# Fitting a minibinder to the side of a four-helix bundle

The surface this binder covers runs along the helices of a four-helix bundle protein from *Polycyclovorans algicola*. It is a strip of leucines and valines bordered by charged side chains, with tyrosines and arginines gathered at one end. The binder, 71 residues long, lays two helices along it.

The target sequence: MSTPLALPLAVDACRELIVWMVNELYQFPRSQRYTLGTRIETLLLEVLERLLLSTCARPSEQARHLEPANAKLDLLRHLWRVALEVKAVAPKTHSHAAERLLDIAKQVGGWRRARGAP

The starting binder: MESFEEKFRSFRRAFRKEKRRALKKIEERKKRSGRKYTEEDKKEQENFASRVLDQFEEQVEEWARELARLR

A model of the two together, with the target as the first chain:
């Protein structure tokens, strides 16, 4: 019962968030769109890539992907906070995505612990 | 339950549906935005959104090819 989720929750949540986020990033002011916005987009894609690679990897090799995924999620949550601080995104919209990012981070953390991470 | 290949096929289908929906939503917002954005900025916003979604689709298709090789 405590086995890691094979594919669906963290991967699906990340996919859905990426597409949802595009609808917000394109509305960034030009001064942040091609800098902060692009970086947020890239990090999201990199997280998803790591989660998919972890899903395809043997259990003993999953940490190699989950650890970078966790680090990228931490940076992404920080950059999302920066987006609020520079007013590229409204507070209500920020809170919505921040909650979804936290949920993904919790799922990755649980996955990492199941694979023996400290 | 489902094999990884079946789940990934479902993932690809879901993404394409979501991409289509996202592009339609952006078009609808453009109609309602009025003069909030310049026409040049609206065009750049559309280009940004299309580029991101196209890059994501390209990555998904690359993963599909890689998974086919691992079988």
């Amino acid at each position: 019962m405590s086995t890691p989720l094979a594919l669906p929750l963290a991967v699906d949540a990340c996919r859905e968030l990426i597409v949802w986020m595009v609808n917000e990033l394109y509305q960034f002011p030009r001064s942040q769109r091609y800098t902060l916005g692009t970086r947020i987009e890239t990090l999201l894609l990199e997280v998803l890539e790591r989660l998919l690679l972890s899903t395809c990897a043997r259990p003993s090799e999953q940490a190699r992907h989950l650890e970078p995924a966790n680090a990228k999620l931490d940076l992404l949550r920080h950059l999302w906070r920066v987006a609020l601080e520079v007013k590229a995104v409204a507070p209500k919209t920020h809170s919505h995505a921040a909650e979804r990012l936290l949920d993904i981070a919790k799922q990755v953390g649980g996955w990492r612990r199941a694979r023996g991470a400290p | 339950m489902e094999s990884f290949e079946e789940k990934f096929r479902s993932f690809r289908r879901a993404f394409r549906k979501e991409k289509r929906r996202a592009l339609k939503k952006i078009e609808e917002r453009k109609k309602r935005s009025g003069r909030k954005y310049t026409e040049e900025d609206k065009k750049e916003q559309e280009n940004f959104a299309s580029r991101v979604l196209d890059q994501f689709e390209e990555q998904v298709e690359e993963w599909a090819r890689e998974l086919a090789r691992l079988r």

Every structure and outcome here is computed, so however plausible an effect looks, it has not been measured. Each step makes one or more edits to the template, meaning the best binder so far, and is judged against it.

## The two ends of the interface

Does the binder hold more tightly with K19F and F48R? Its Lys19 only grazes the target's Val19, while its Phe48 nestles among the target's Leu25, Tyr26, Arg33 and Tyr34. No, predicted binding is far weaker, and no reliable pose emerges. Replacing a well-packed ring with a positive charge beside Arg33 is a plausible cause, though K19F may share the blame.

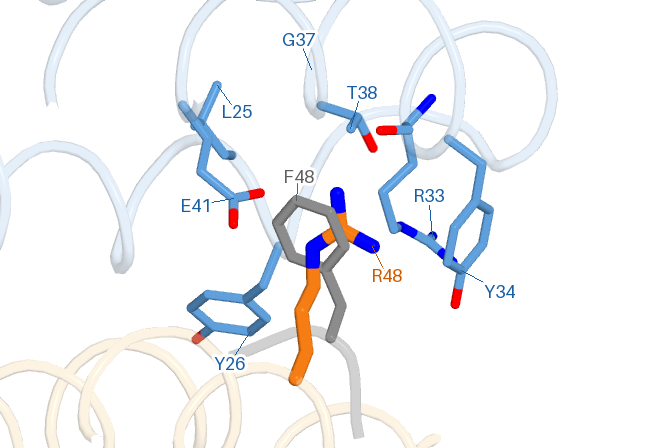
F48R laid onto the earlier pose near the target's Leu25, Tyr26, Arg33 and Tyr34, with the old side chain gray, the new one orange and target residues blue. Throughout, dashed lines are the polar contacts of just the one model drawn; the text follows the consensus of the predictions, so the two can differ.

Is binding lost with F4L, E18D and E44D? The binder's Phe4 rests on the target's Leu7, Thr55 and Cys56. Its Glu18 forms a salt bridge with the target's Arg15, and its Glu44 does so with Arg30 and Arg33. No, predicted binding is preserved, and without a gain the template stays. Leu4 reaches only Cys56, but both aspartates keep their salt bridges, suggesting that a shorter acid serves just as well.

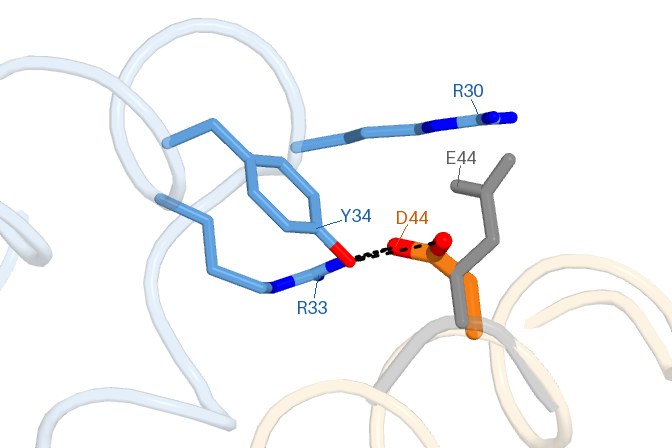
E44D beside the target's Arg30, Arg33 and Tyr34.

Is A22L worth synthesizing for tighter binding? Ala22, in the binder's first helix, sits just within reach of the target's Val19 and Asn23. No, it is predicted to bind worse. The leucine packs against Val19, but the binder's Phe4 leaves the target's Leu7 and Thr55, and its Ile26 leaves Tyr26. In this template, the extra bulk may unsettle the helix.

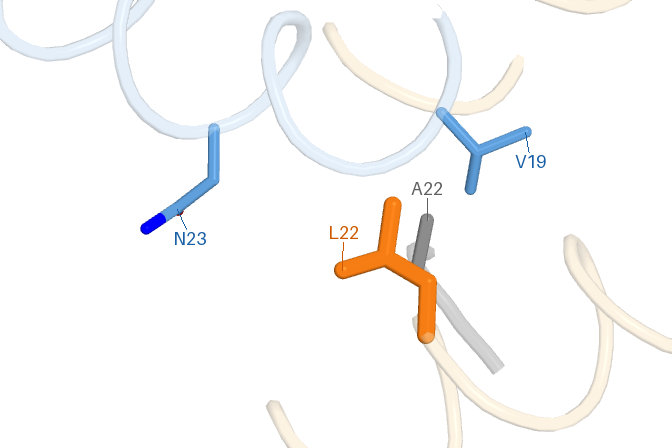
A22L facing the target's Val19 and Asn23.

Which way does binding move with E44R, Q45M and F56L? The binder's Glu44 pairs with the target's Arg30 and Arg33, its Gln45 hydrogen-bonds to the backbone of Tyr26, and its Phe56 covers Arg15, Ile18, Leu45 and Leu48. Sharply downward, in the prediction, leaving no trustworthy pose. A reversed charge, the removal of a hydrogen-bonding group and a smaller central side chain could each hurt, and this step cannot separate them.

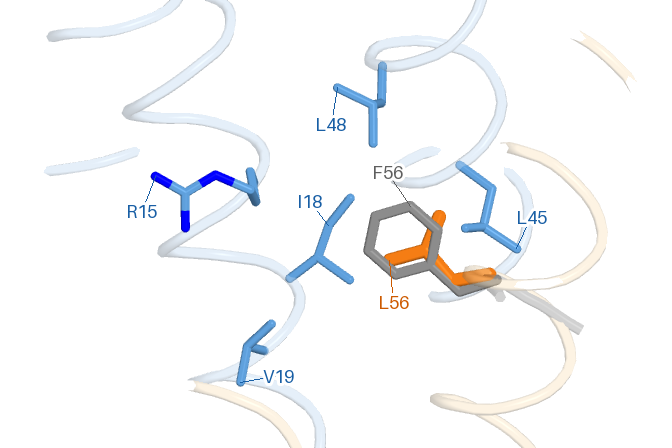
F56L among the target's Arg15, Ile18, Val19, Leu45 and Leu48.

Is there a penalty for F4L with D41N? The binder's Phe4 lies on the target's Leu7, Thr55 and Cys56, and its Asp41 forms a salt bridge with Arg33. Yes, a large predicted penalty, with no dependable pose. Since F4L was tolerated in other company, suspicion falls on removing the negative charge near Arg33, although the combination may be what matters.

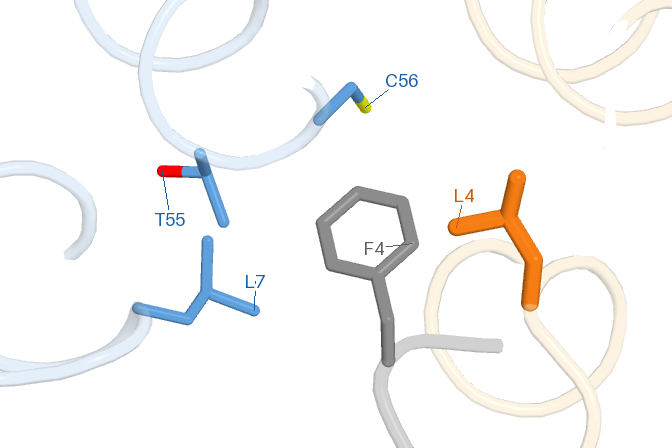
F4L laid onto the earlier pose near the target's Leu7, Thr55 and Cys56.

## The loop and the helix that follows it

What should we expect from Y37H? Tyr37, in the loop between the binder's helices, just brushes the target's Gln27. Probably diminished binding, the prediction says. The histidine makes no lasting contact with the target, but so small a change at the interface hardly explains the decline.

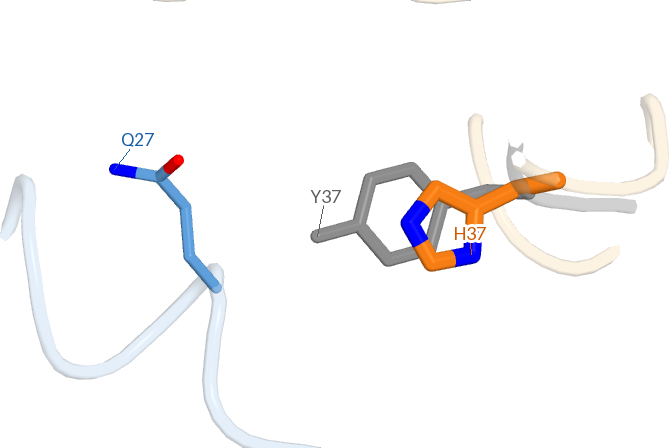
Y37H near the target's Gln27.

Do Q45R, Q59K and V60I tighten binding? The binder's Gln45 leans on the target's Tyr26 and hydrogen-bonds to its backbone, while Gln59 and Val60 have no regular partners. Yes, predicted binding is tighter, and all three edits enter the template. The binder's Arg45 now bonds to the backbone of the target's Tyr26, Gln27 and Phe28, and packs against Arg33 despite their like charges. Lys59 reaches the target's Leu45, while Ile60 makes no steady contact. Arginine is well suited to donating hydrogen bonds to backbone carbonyls, but the credit belongs to the set.

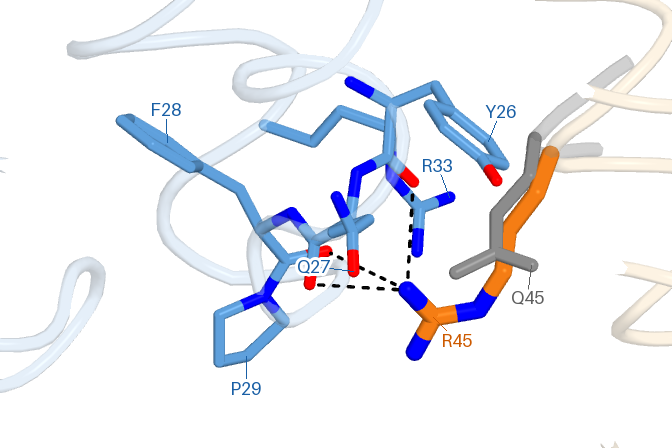
Q45R beside the target's Tyr26, Gln27, Phe28, Pro29 and Arg33.

## Along the hydrophobic strip

Is binding lost with K7L, R51F and L53I? The binder's Lys7 lies along the target's Pro4 to Leu7, bonding to the backbone there. Its Arg51 now barely reaches the target's Tyr34, and its Leu53 covers Val19 and Val22. Yes, predicted binding falls steeply. The pose shifts, the new leucine meets the target's Leu7 and Arg15, Phe51 packs on Tyr34, and Ile53 retains only Val22. The added hydrophobic contacts apparently cannot replace the original fit and its hydrogen bonds.

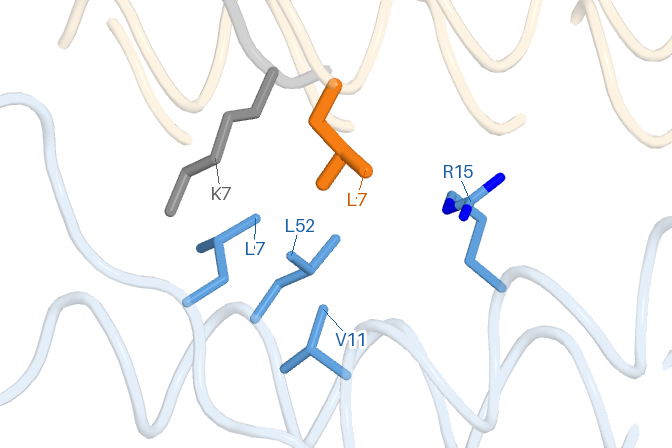
K7L, with the old binder laid onto the new pose, near the target's Leu7, Val11, Arg15 and Leu52.

Would S3W, F48V and V52K be worth making? The binder's Ser3 skims the target's Pro4, its Phe48 sits among Leu25, Tyr26, Arg33 and Tyr34, and its Val52 touches Val22 and Glu41. No, the variant is expected to bind far worse. Trp3 finds the target's Thr55 and Lys52 pairs with its Glu41, but Val48 holds only Tyr26. The binder's Arg45 also loses backbone bonds to Tyr26 and Gln27. Both replacements of Phe48 have accompanied large drops, which suggests the ring matters, though neither came alone.

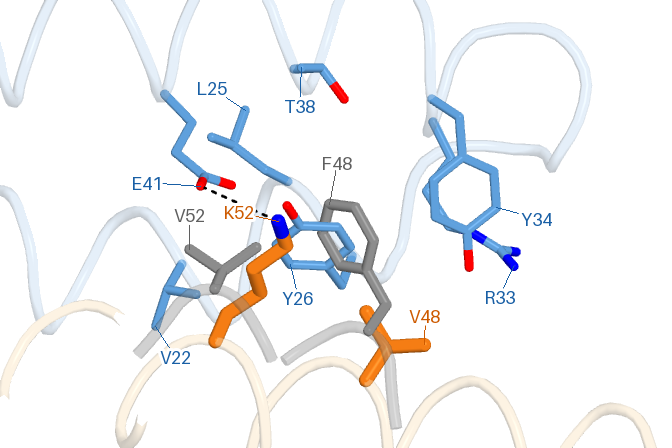
F48V and V52K near the target's Val22, Leu25, Tyr26, Arg33, Tyr34 and Glu41.

## The charged borders

Where does binding go with S3T, R45Q and Q55R? The binder's Ser3 and Gln55 lightly touch the target's Pro4 and Glu41, respectively, and its Arg45 grips the backbone from Tyr26 to Phe28. Downward, according to the prediction. Thr3 has no steady partner, Arg55 still only brushes Glu41, and Gln45 bonds to Tyr26 alone. The reduced grip on the target's backbone is a likely contributor.

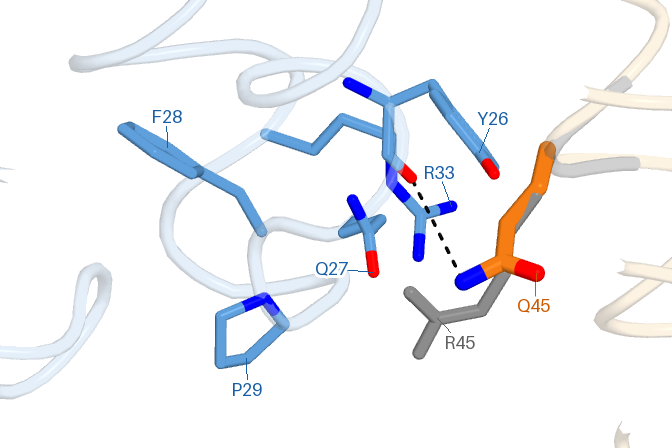
R45Q beside the target's Tyr26, Gln27, Phe28, Pro29 and Arg33.

Does E44V carry a penalty? In this template, the binder's Glu44 forms a salt bridge with the target's Arg30. Yes, the predicted penalty is large, and no convincing pose remains. This edit comes alone, so the effect belongs to position 44. With aspartate tolerated earlier and arginine part of a collapse, the natural inference is that this spot needs a negative charge.

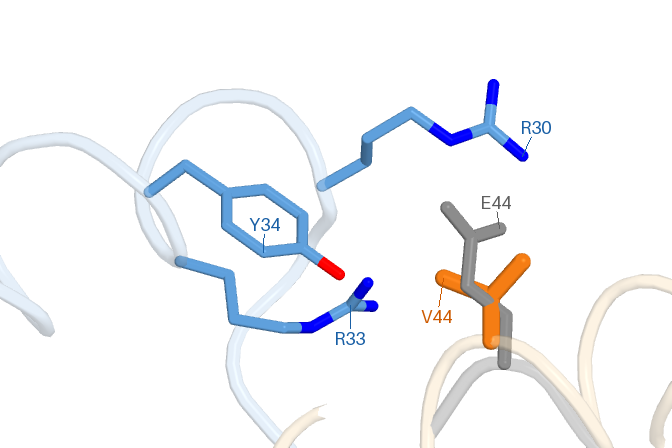
E44V near the target's Arg30, Arg33 and Tyr34.

What is the likely result of E18G? The binder's Glu18 pairs with the target's Arg15 and touches Val19, but also lies near the like-charged Glu16. Predicted binding is about unchanged, so the template stays. Glycine gives up the salt bridge and barely meets Val19. Perhaps relief from Glu16 offsets the loss, or this salt bridge simply contributes little.

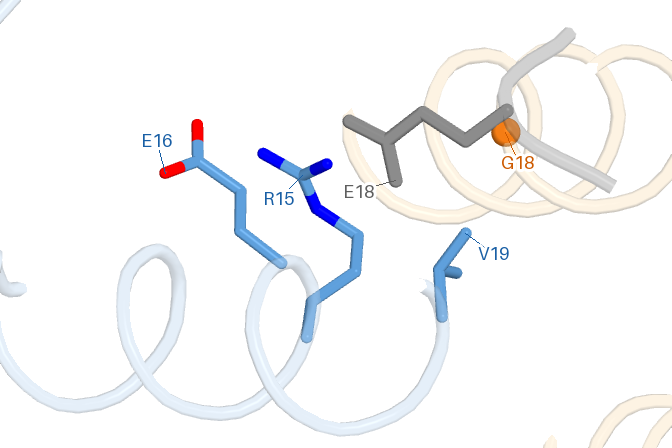
E18G opposite the target's Arg15, Glu16 and Val19.

## The middle of the interface

Does A22L tighten binding in the current template? The binder's Ala22 still only skims the target's Val19 and Asn23. Yes, this time predicted binding is tighter, and the edit is kept. Leucine now packs on the target's Val22 as well as Val19 and Asn23, and the binder's Arg29 gains a hydrogen bond to Asn23. The template differs from the earlier attempt only by Q45R, Q59K and V60I, which may seat the binder so that the larger side chain fits.

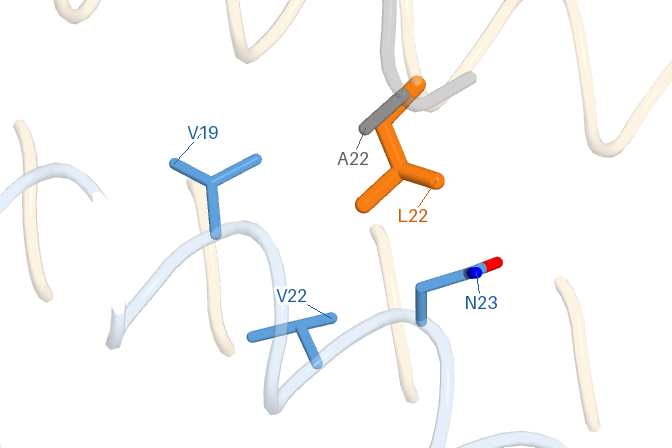
A22L against the target's Val19, Val22 and Asn23.

Do K30L, D41E and Q55R cost any binding? The binder's Lys30 and Asp41 have no steady partners at this point, and its Gln55 grazes the target's Glu41 and Leu45. No, predicted binding improves, and all three are carried forward. Leu30 packs on the target's Tyr26, while the new glutamate finds no regular contact. Arg55 lies on the target's Leu45 and forms a salt bridge with the target's Glu41, which it did not do in its earlier appearance. Either the new packing or the new charge pair could account for the gain.

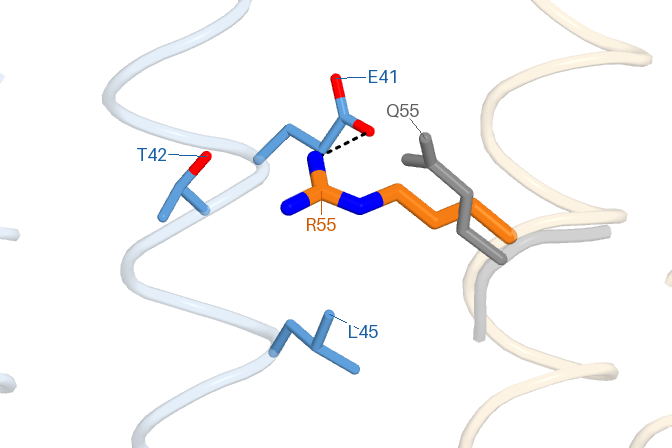
Q55R beside the target's Glu41, Thr42 and Leu45.

## The edges and the chain ends

Are K7Q and V52A worth synthesizing? The binder's Lys7 now rests on the target's Ala6 and Leu7, and its Val52 on Val22 and Glu41. Yes, probably, since predicted binding improves, and both join the template. Gln7 hydrogen-bonds to the backbone of the target's Leu7, and Ala52 keeps the partners valine had. The binder's Arg55 and Lys59 gain packing on the target's Glu41 and Glu49. The smaller alanine may let the helix settle closer, though the two edits cannot be told apart.

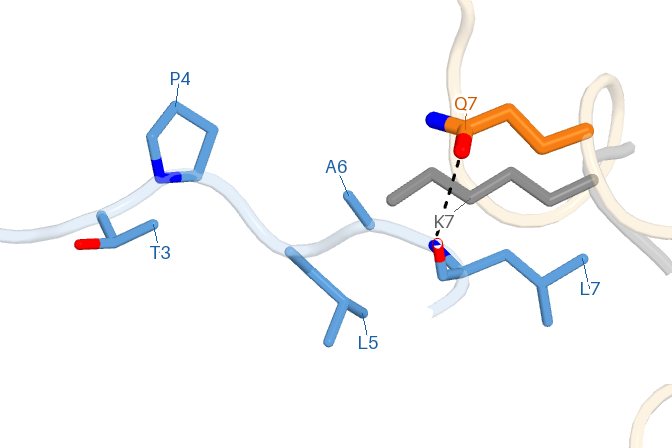
K7Q along the target's Thr3, Pro4, Leu5, Ala6 and Leu7.

In which direction do E2L, S33A and R71Q move binding? None of the binder's Glu2, Ser33 and Arg71 touches the target consistently. Neither up nor down: predicted binding stays about flat, and the edits are dropped. Gln71 just reaches the target's Thr3 and the others remain unengaged, so these positions probably lie too far out to matter much.

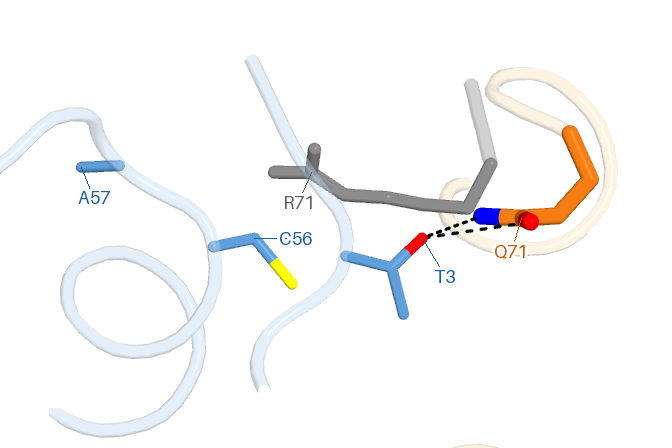
R71Q near the target's Thr3, Cys56 and Ala57.

Is there a penalty for E41D with R45Q? The binder's Glu41 has no steady partner, while its Arg45 bonds to the backbone of the target's Tyr26 and Gln27 and sits against Arg33. None is predicted, and no bonus either, so the template stands. Gln45 loses those hydrogen bonds, but Asp41 forms salt bridges with the target's Arg30 and Arg33, and the binder's Glu44 regains Arg33. Better charge pairing may compensate, which would explain why R45Q fares better here than before.

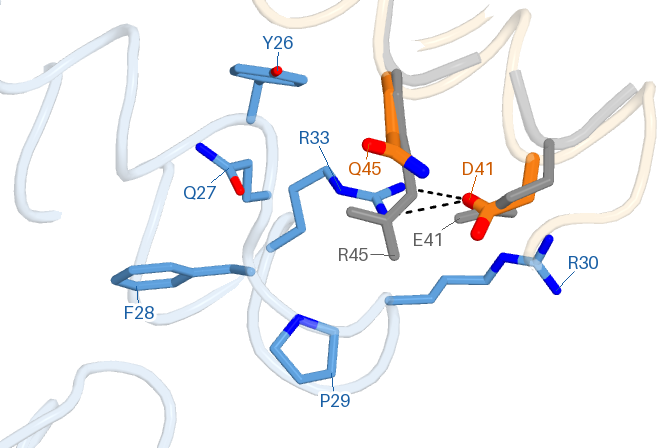
R45Q and E41D near the target's Tyr26, Gln27, Phe28, Arg30 and Arg33.

## The whole interface

The best design carries K7Q, A22L, K30L, D41E, Q45R, V52A, Q55R, Q59K and V60I. It is predicted to bind far better than the start, with a confidently modelled interface.

Its sequence: MESFEEQFRSFRRAFRKEKRRLLKKIEERLKRSGRKYTEEEKKERENFASRALDRFEEKIEEWARELARLR

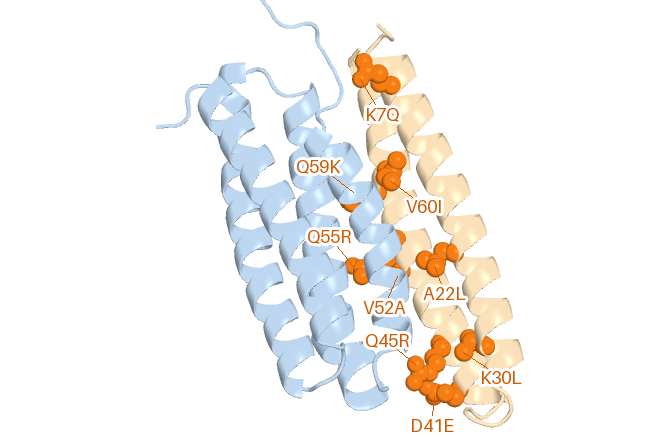
The final complex, with the target pale blue, the binder pale orange and side chains that differ from the start as orange spheres.

The predictions favor a hydrophobic face with well-placed charges around it. The binder's Phe11, Phe15, Phe56 and Trp63 cover the target's strip from Leu7 to Cys56, although none was edited alone. Phe48 appears to need its large ring against the target's Tyr26 and Tyr34. Around the target's Val22, the best design pairs a leucine at binder position 22 with a small alanine at 52, though the leucine helps only after other edits are in place.

The clearest preference is an acid at binder position 44, facing the target's Arg30. The predictions also favor keeping an acid at binder position 41, and either Arg45 to bond with the target's backbone or Gln45 alongside Asp41. Arg55 and Lys59 complement the target's Glu41 and Glu49, and a polar side chain at binder position 7 can bond to the backbone around the target's Leu7. Binder positions 2, 18, 33 and 71 look forgiving.

What the predictions discourage is removing or reversing the acids near the target's arginines, replacing Phe48, swapping the loop's Tyr37 for histidine, and trading hydrogen bonds at the edge for hydrophobic bulk.